# Designing a minibinder against a tetratricopeptide repeat protein

The target is a tetratricopeptide repeat-containing protein from Burkholderiales.

Target sequence: MNLITGIESTDLFGGNVPAAVLQLIDTARGGDDEDVAAALWTAVLTYPRCLPPYYLLYKFHANRGELGEAQEVATKALAVAARQASIDSNWCAVQPGDADFTIPGPSRFWLFTLKALAFISVRRGNRAVALKLIAKLRKLDPTDCVGFDVVEALLTQSGSR

Starting binder sequence: MEKLKEIMKNFDFEELKKALIEAAKEGTVAEVILFIYKNPSKGNKKELRKLLRWYFQIKDEFQ

Structure prediction before any mutation:
């Protein structure tokens, strides 16, 4: 885990991170993967409106190839972030201008998580969903600040035939 | 808490599920989860993760 990312995460959702959440994350940092997973799941369930543990958790599962867990966590993270950013809970309905996706906070985290869902969808073989997610990302993030071009390339290569 | 400590000795998955549902109704789920988290030092971390994922999946059904 990158501790500098933790500082930026405080800015990402526009609020403070409870001290108990920071303590859970710090305590788990010295442990093995099972310690990290247990702490992050605990944080998400005990502080369900706190965004950084969602990010850390879905990234943790995705990196381990645990795509079902990664998708479950990222899907909930998207819903929580959408509520905090005051944008539609249905990502299909979100339009440019519904939020400022370039400013750190829940809307930028939401956009980043949308890209993470696209990546997870490609890895799970859900090509139709991945295509729709990439198209939405292109509309909302025209400068590709979240890096969806890598996901698009993977999908295009596998599906160009 | 004495009941929860007993359930934790055997890590009775079904009784822990019942405890979490009851805690959610009483508004004490965070306290119960933290108690369970602090006690899995006996090597039940993988089972704890399964329990927490299960609760994560079903809590939206009680909205």
């Amino acid at each position: 885990m990158n501790l500098i990312t933790g500082i930026e995460s405080t800015d990402l959702f526009g609020g403070n991170v409870p001290a108990a959440v920071l303590q859970l994350i710090d305590t788990a940092r010295g442990g093995d993967d099972e310690d990290v997973a247990a702490a992050l799941w605990t944080a998400v369930l005990t502080y369900p409106r706190c965004l950084p543990p969602y990010y850390l958790l879905y990234k943790f599962h995705a990196n381990r190839g645990e795509l079902g867990e990664a998708q479950e966590v990222a899907t909930k993270a998207l819903a929580v972030a959408a509520r905090q950013a005051s944008i539609d809970s249905n990502w299909c309905a979100v339009q440019p201008g519904d939020a400022d996706f370039t400013i750190p906070g829940p809307s930028r985290f939401w956009l980043f998580t949308l890209k993470a869902l696209a990546f997870i969808s490609v890895r799970r073989g859900n090509r139709a969903v991945a295509l729709k997610l990439i198209a939405k990302l292109r509309k909302l993030d025209p400068t590709d600040c979240v890096g969806f071009d890598v996901v698009e390339a993977l999908l295009t290569q596998s599906g160009s035939r | 808490m004495e009941k929860l400590k007993e359930i934790m000795k055997n890590f009775d998955f079904e009784e822990l599920k019942k405890a979490l549902i009851e805690a959610a109704k009483e508004g004490t789920v965070a306290e119960v989860i933290l108690f369970i988290y602090k006690n899995p030092s006996k090597g039940n971390k993988k089972e704890l993760r399964k329990l927490l994922r299960w609760y994560f999946q079903i809590k939206d059904e009680f909205q």

Every structure and binding outcome described here is a computed prediction, and none has been measured.

## Outer contacts of helices 3 and 4

Round 1 makes two replacements in the binder's helix 4, K46→Q/D60→E. K46 only grazes target E34, while D60 forms a salt bridge with target K76. Per the model, the pair probably impairs recognition of the target. Q46 still grazes E34 and E60 keeps the bridge, so the contacts do not explain the loss, and neither replacement can be singled out. The starting sequence remains the working design.

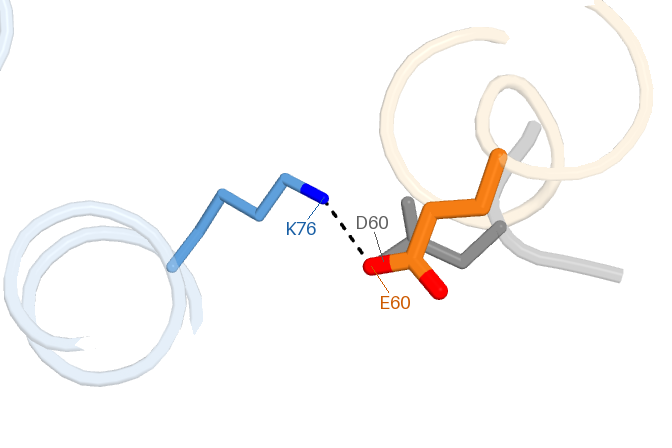
Binder D60→E beside target K76, with the old side chain in gray, the new one in orange and target residues in blue. These views use one predicted model apiece and draw its polar contacts as dashes; the text follows the consensus of the predictions, so the two can differ.

Round 2 tries A30→K/K45→L. Binder A30, in helix 3, rests on target T46. Binder K45, in helix 4, lies against target E34 and D35 and forms a salt bridge with D35. The likely effect of the pair is that binding gets stronger. K30 keeps T46 and reaches target Y47, adding packing and a hydrogen bond, while binder L45 stays against E34 and D35 without the bridge. The longer reach at position 30 may help, and an exposed salt bridge can be cheap to lose, but the two effects cannot be separated. Both replacements enter the working design.

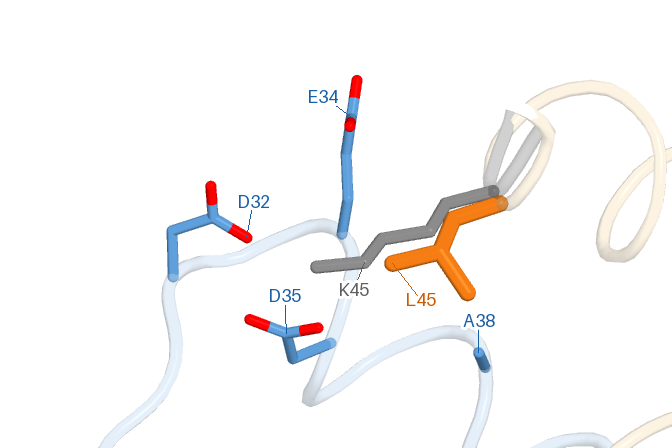
Binder K45→L with target D32, E34, D35 and A38.

Round 3 tests L34→Y in helix 3, where the binder's leucine packs against target T46. In this variant, predicted recognition of the target is poorer. The tyrosine touches target L24 and Y47 as well as T46, so a wider footprint is not necessarily a better one. Its bulky, polar-tipped ring may fit awkwardly, and the working design keeps L34.

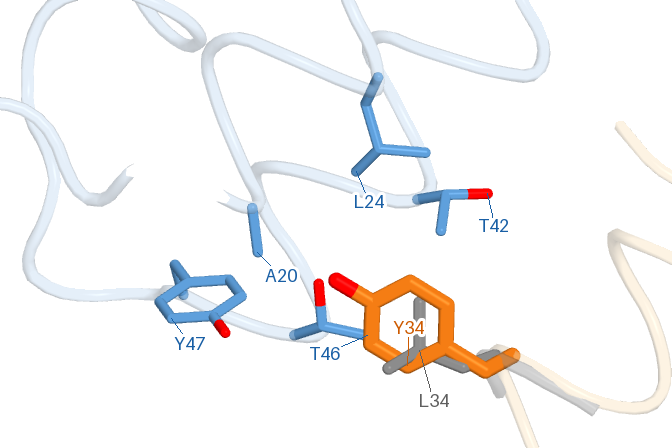
Binder L34→Y with target L24, T42, T46 and Y47.

## The binding face of helix 4

Round 4 makes F56→T. The binder's phenylalanine sits among target W41, V44, L45, E72, V73 and K76. Per the model, the replacement probably impairs recognition severely, and no reliable bound arrangement emerges. A small, polar threonine presumably cannot fill the largely hydrophobic hollow that the ring occupies. F56 stays.

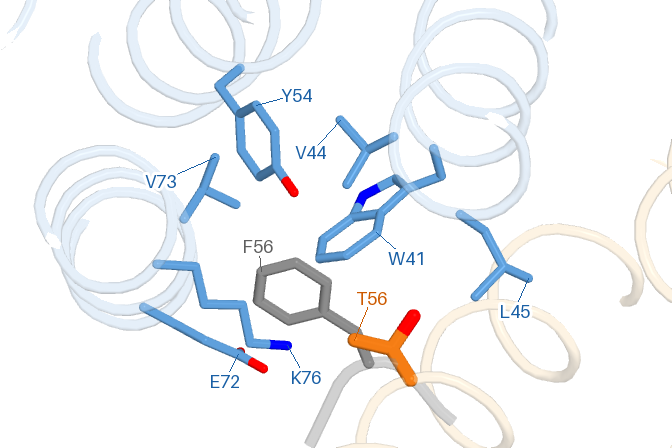
Binder F56→T with target W41, V44, L45, Y54, V73 and K76.

Round 5 moves one position back for Y55→F, where the binder's tyrosine lies on target L45. The likely effect is that binding gets stronger. Phenylalanine makes the same contact, and binder I33 regains a contact with target T42 seen in the starting design. The two rings differ only by a hydroxyl, so the inference is that a wholly nonpolar ring suits this spot better. F55 joins the working design.

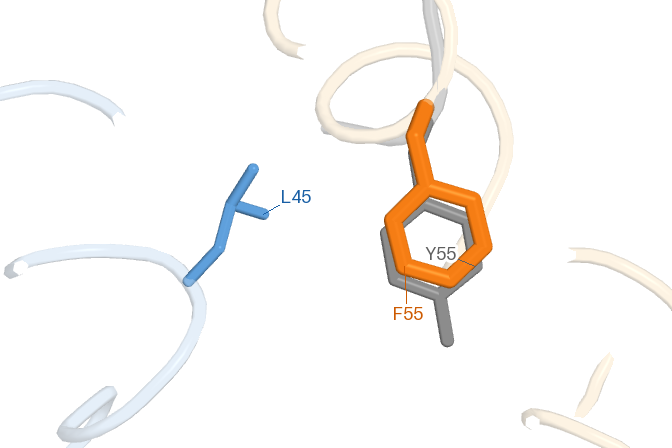
Binder Y55→F beside target L45.

Round 6 tests R49→K. Binder R49 forms salt bridges with target E34 and E66, although it also lies near the positive charge of target R64. In the lysine variant, predicted recognition is poorer. K49 loses both bridges and packs on target A37 instead. Positive charge alone appears insufficient: arginine's longer side chain and broad guanidinium group are probably what let it span the glutamates. R49 is retained.

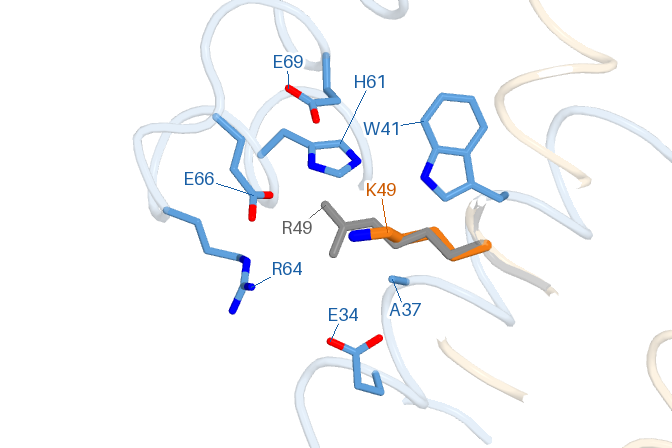
Binder R49→K with target E34, A37, W41, R64 and E66.

## Across the two contacting helices

Round 7 combines I33→V/D60→L. Binder I33, in helix 3, packs against target T42, L45 and T46, and D60 pairs with target K76. Per the model, the combination probably impairs recognition. V33 keeps the same partners with a smaller side chain, and L60 touches K76 but cannot form a salt bridge. Binder K59 also moves away from target L45 and K76. Looser packing, the lost charge pair or both could be responsible, and neither replacement is kept.

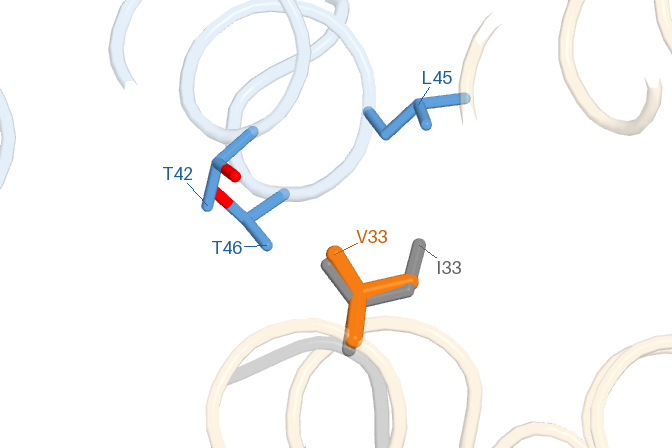
Binder I33→V with target T42, L45 and T46.

Round 8 tries K30→L/K42→R. Binder K30 packs on target T46 and Y47 and hydrogen-bonds to Y47, while K42, in the loop between helices 3 and 4, forms a salt bridge with target D35. The likely effect is that binding gets much weaker, and the model cannot place the binder with confidence. Leucine has no group to make the hydrogen bond, and arginine may sit differently in the loop, but the blame cannot be divided. Both lysines stay.

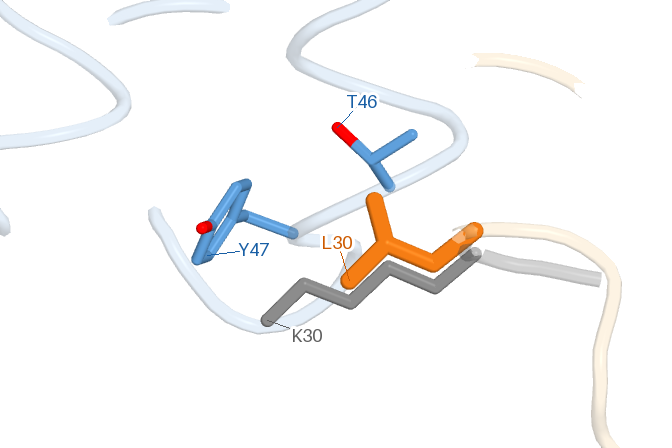
Binder K30→L near target T46 and Y47, with the variant overlaid on the earlier design's pose.

Round 9 makes L52→R in helix 4, where the binder's leucine nestles against target W41, T42 and L45. In this variant, predicted recognition is far poorer, with no dependable docking. A long, charged side chain is probably a poor match for a snug and mostly nonpolar site. The working design keeps L52.

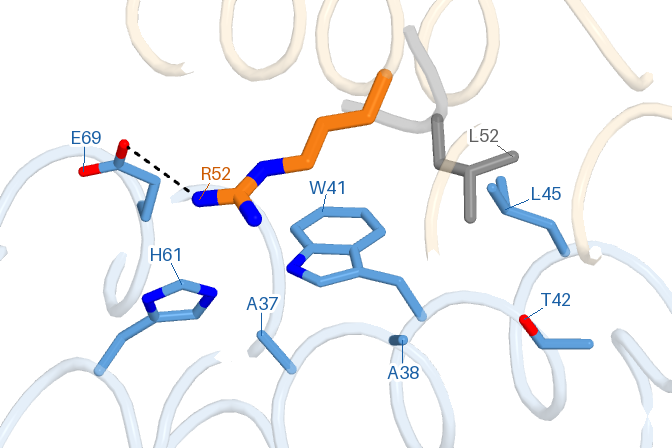
Binder L52→R with target A38, W41, T42, L45 and E69.

Round 10 pairs Y37→F/R53→M. Binder Y37, in helix 3, covers target L24, A38, A39 and T42. Binder R53, in helix 4, packs on target W41 and E69 and forms salt bridges with E69 and E72. Per the model, the pair probably impairs recognition.

F37 keeps the tyrosine's partners and adds target T27, and binder L34 gains target L24. M53 preserves the packing but loses the bridges, and binder F56 loses touch with target Y54. The missing charge pairs are a plausible cause, though removing the hydroxyl at position 37 may also matter. Neither replacement is adopted.

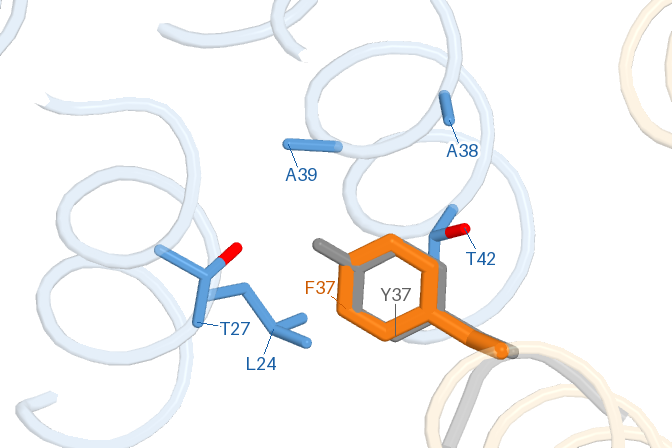
Binder Y37→F with target L24, T27, A38, A39 and T42.

## Charged side chains at the rim

Round 11 tests D60→E alone, lengthening the binder side chain that pairs with target K76. The likely effect is that binding gets weaker. E60 keeps the salt bridge, but binder R49 loses its bridge to target E34, and binder K59 moves away from K76. The extra methylene may shift how helix 4 sits, or make the bridge costlier to hold in place. This replacement could also account for the result of round 1. D60 stays.

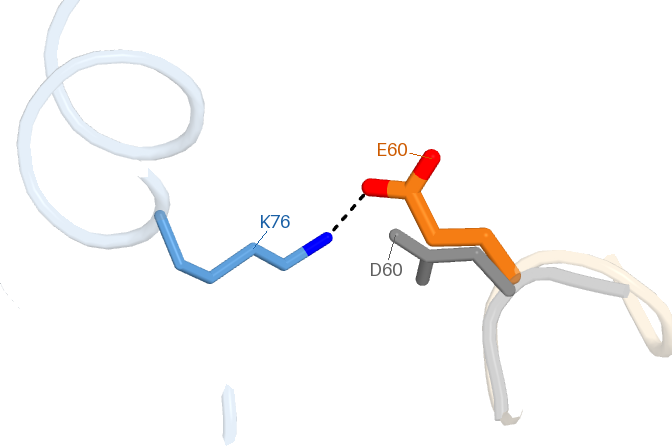
Binder D60→E beside target K76.

Round 12 makes K46→E/R49→Q. In the working design, binder K46 rests on target E34, and R49 bridges to E34 and E66. In this variant, predicted recognition is poorer. E46 puts a negative charge beside E34, Q49 packs on target W41 without either bridge, and binder L45 loses contact with target D35. Both replacements remove positive charge facing an acidic patch, which probably outweighs any relief from repulsion by target R64. Their separate shares are unknown, and both are dropped.

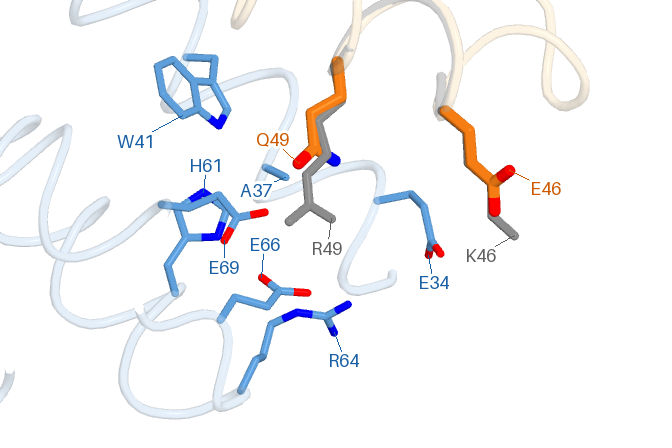
Binder K46→E/R49→Q with target E34, W41, R64 and E66.

Round 13 tries K30→F, at the binder lysine that packs on target T46 and Y47 and hydrogen-bonds to Y47. Per the model, this probably impairs recognition. The ring packs on both residues but cannot make the hydrogen bond. Together with round 8, this suggests that the lysine's polar tip offers something that hydrophobic bulk does not. K30 remains.

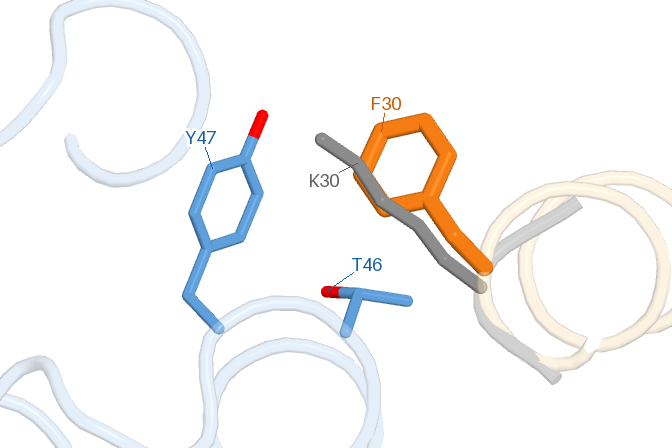
Binder K30→F with target T46 and Y47.

## Packing against target W41 and L45

Round 14 makes L52→A, shortening the binder side chain that meets target W41, T42 and L45. The likely effect is that binding gets much weaker. Of those partners, alanine reaches only W41, and binder Q57 no longer packs on target E72. The small methyl group probably leaves a gap in the middle of the interface. L52 is kept.

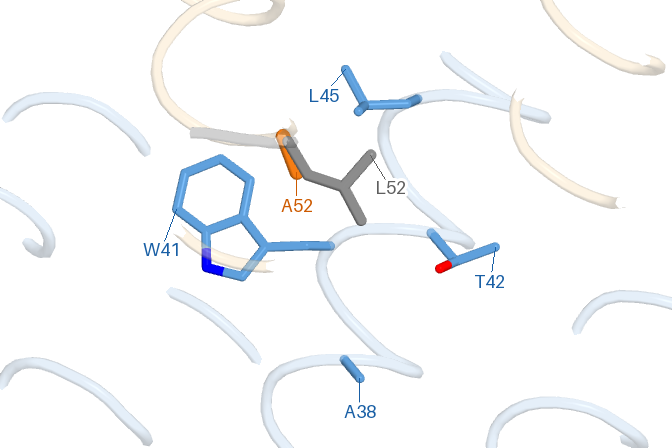
Binder L52→A with target A38, W41, T42 and L45.

Round 15 tests F55→I, where the binder's ring lies on target L45. In this variant, predicted recognition is far poorer, and no convincing complex is found. The position tolerates tyrosine and phenylalanine, so it seems to need an aromatic shape as well as hydrophobicity. The ring may also support the binder's own fold, which its modest target contact would not reveal. F55 stays.

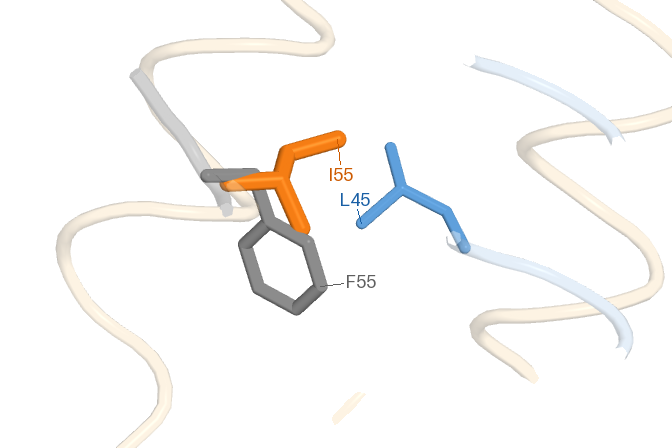
Binder F55→I beside target L45.

Round 16 tries F56→L. Here the binder's ring contacts target W41, V44, L45, Y54, E72, V73 and K76. Per the model, the replacement probably impairs recognition. Leucine retains W41, L45 and K76 but misses the rest, while binder R49 picks up target H61. The predicted loss is milder than with threonine, suggesting that a nonpolar side chain partly serves but the ring is needed to fill the hollow. F56 is retained.

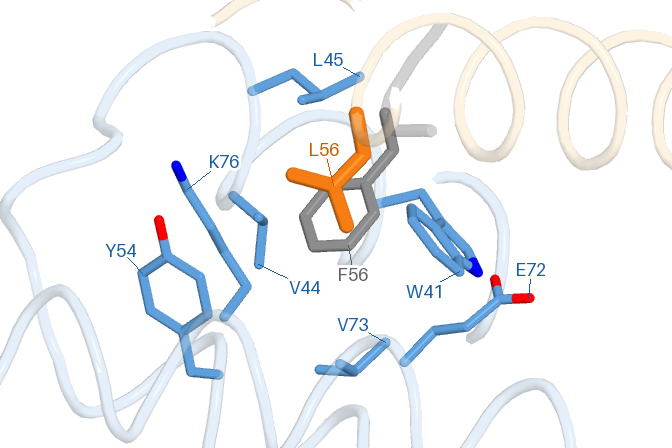
Binder F56→L with target W41, V44, L45, Y54, E72, V73 and K76.

Round 17 makes L52→I, exchanging the binder leucine against target W41, T42 and L45 for its isomer. The likely effect is that binding gets much weaker, with no trustworthy bound position. Size and hydrophobicity hardly change, so shape is the probable cause. Isoleucine branches next to the backbone, which moves its bulk and suits a helix less well. L52 stays.

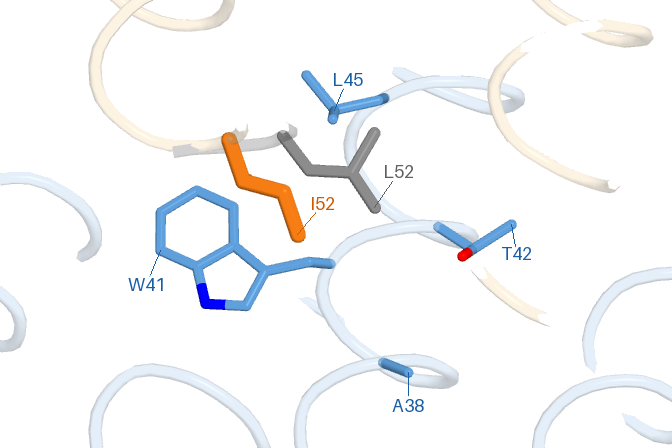
Binder L52→I with target A38, W41, T42 and L45.

Round 18 combines R49→T/L52→V, changing the binder's bridges to target E34 and E66 and its packing on W41, T42 and L45. In this variant, predicted recognition is far poorer. T49 touches only W41, and V52 loses T42. Binder I33 also loses target T42, and binder F56 loses target E72 and V73. Two short, β-branched residues may unsettle the whole face, in line with the other replacements at both positions, though neither is isolated here. The working design is unchanged.

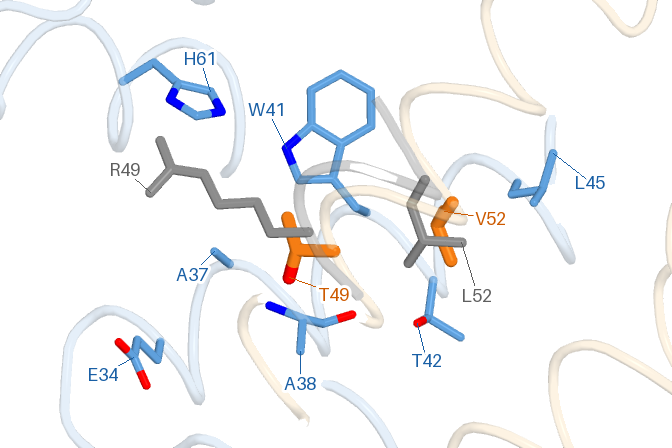
Binder R49→T/L52→V with target E34, W41, T42 and L45.

## The loop between helices 3 and 4

Round 19 tests P40→T, at a binder loop residue with no steady contact to the target. Per the model, this probably enhances recognition greatly. T40 has no steady contact either, so its own contacts do not explain the gain. Replacing proline frees the backbone and restores an amide hydrogen, which may let the loop position the helices or nearby K42 better. In the resulting complex, binder K42 bridges to target D32 as well as D35. T40 is carried forward.

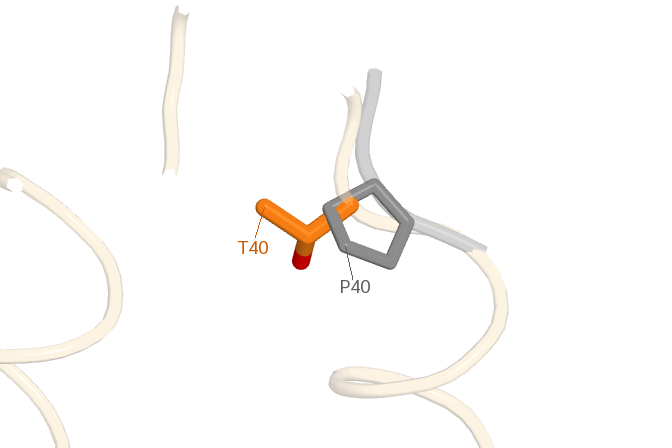
Binder P40→T, with no target residue near enough to be drawn.

## What the target wants from a binder

The best design overall carries A30→K/P40→T/K45→L/Y55→F. It is predicted to bind far better than the starting sequence, and its interface is modelled with confidence.

Final binder sequence: MEKLKEIMKNFDFEELKKALIEAAKEGTVKEVILFIYKNTSKGNLKELRKLLRWFFQIKDEFQ

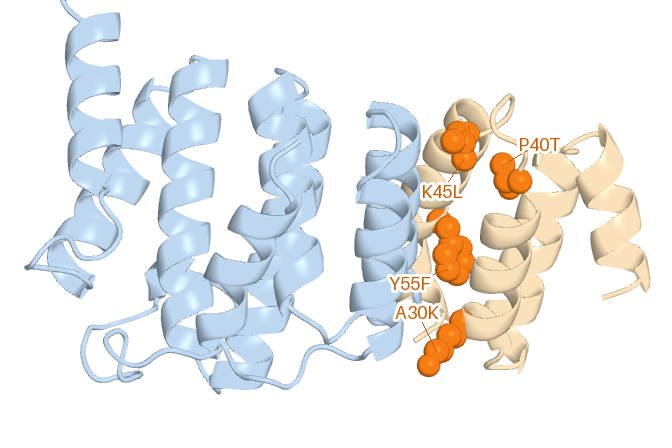
The whole final complex, with the target in pale blue, the binder in pale orange and the side chains that differ from the start as orange spheres.

The predictions favor a closely fitted hydrophobic center around target W41 and L45. On the binder, this means leucine at 52 and phenylalanine at 55 and 56. Binder I33, L34 and Y37 extend the packing toward target T42, T46 and L24, although I33 and Y37 are tested only in combinations.

Around this center, the predictions favor specific polar partners. Binder K30 hydrogen-bonds to target Y47, R49 spans target E34 and E66, and D60 pairs with target K76. Binder K42 and R53 meet the acidic pairs D32 and D35, and E69 and E72, with support that comes only from combined replacements. Leucine at binder position 45 is compatible with this arrangement, and threonine is strongly preferred to proline at 40, away from the target.

The changes to avoid, on these predictions, are smaller, charged or β-branched residues at binder position 52, loss of the rings at 55 and 56, tyrosine at 34, and loss of positive charge facing the acidic patches. Even conservative exchanges such as R49→K, D60→E and L52→I are disfavored, so this target appears to read the length and shape of a side chain as closely as its chemical class.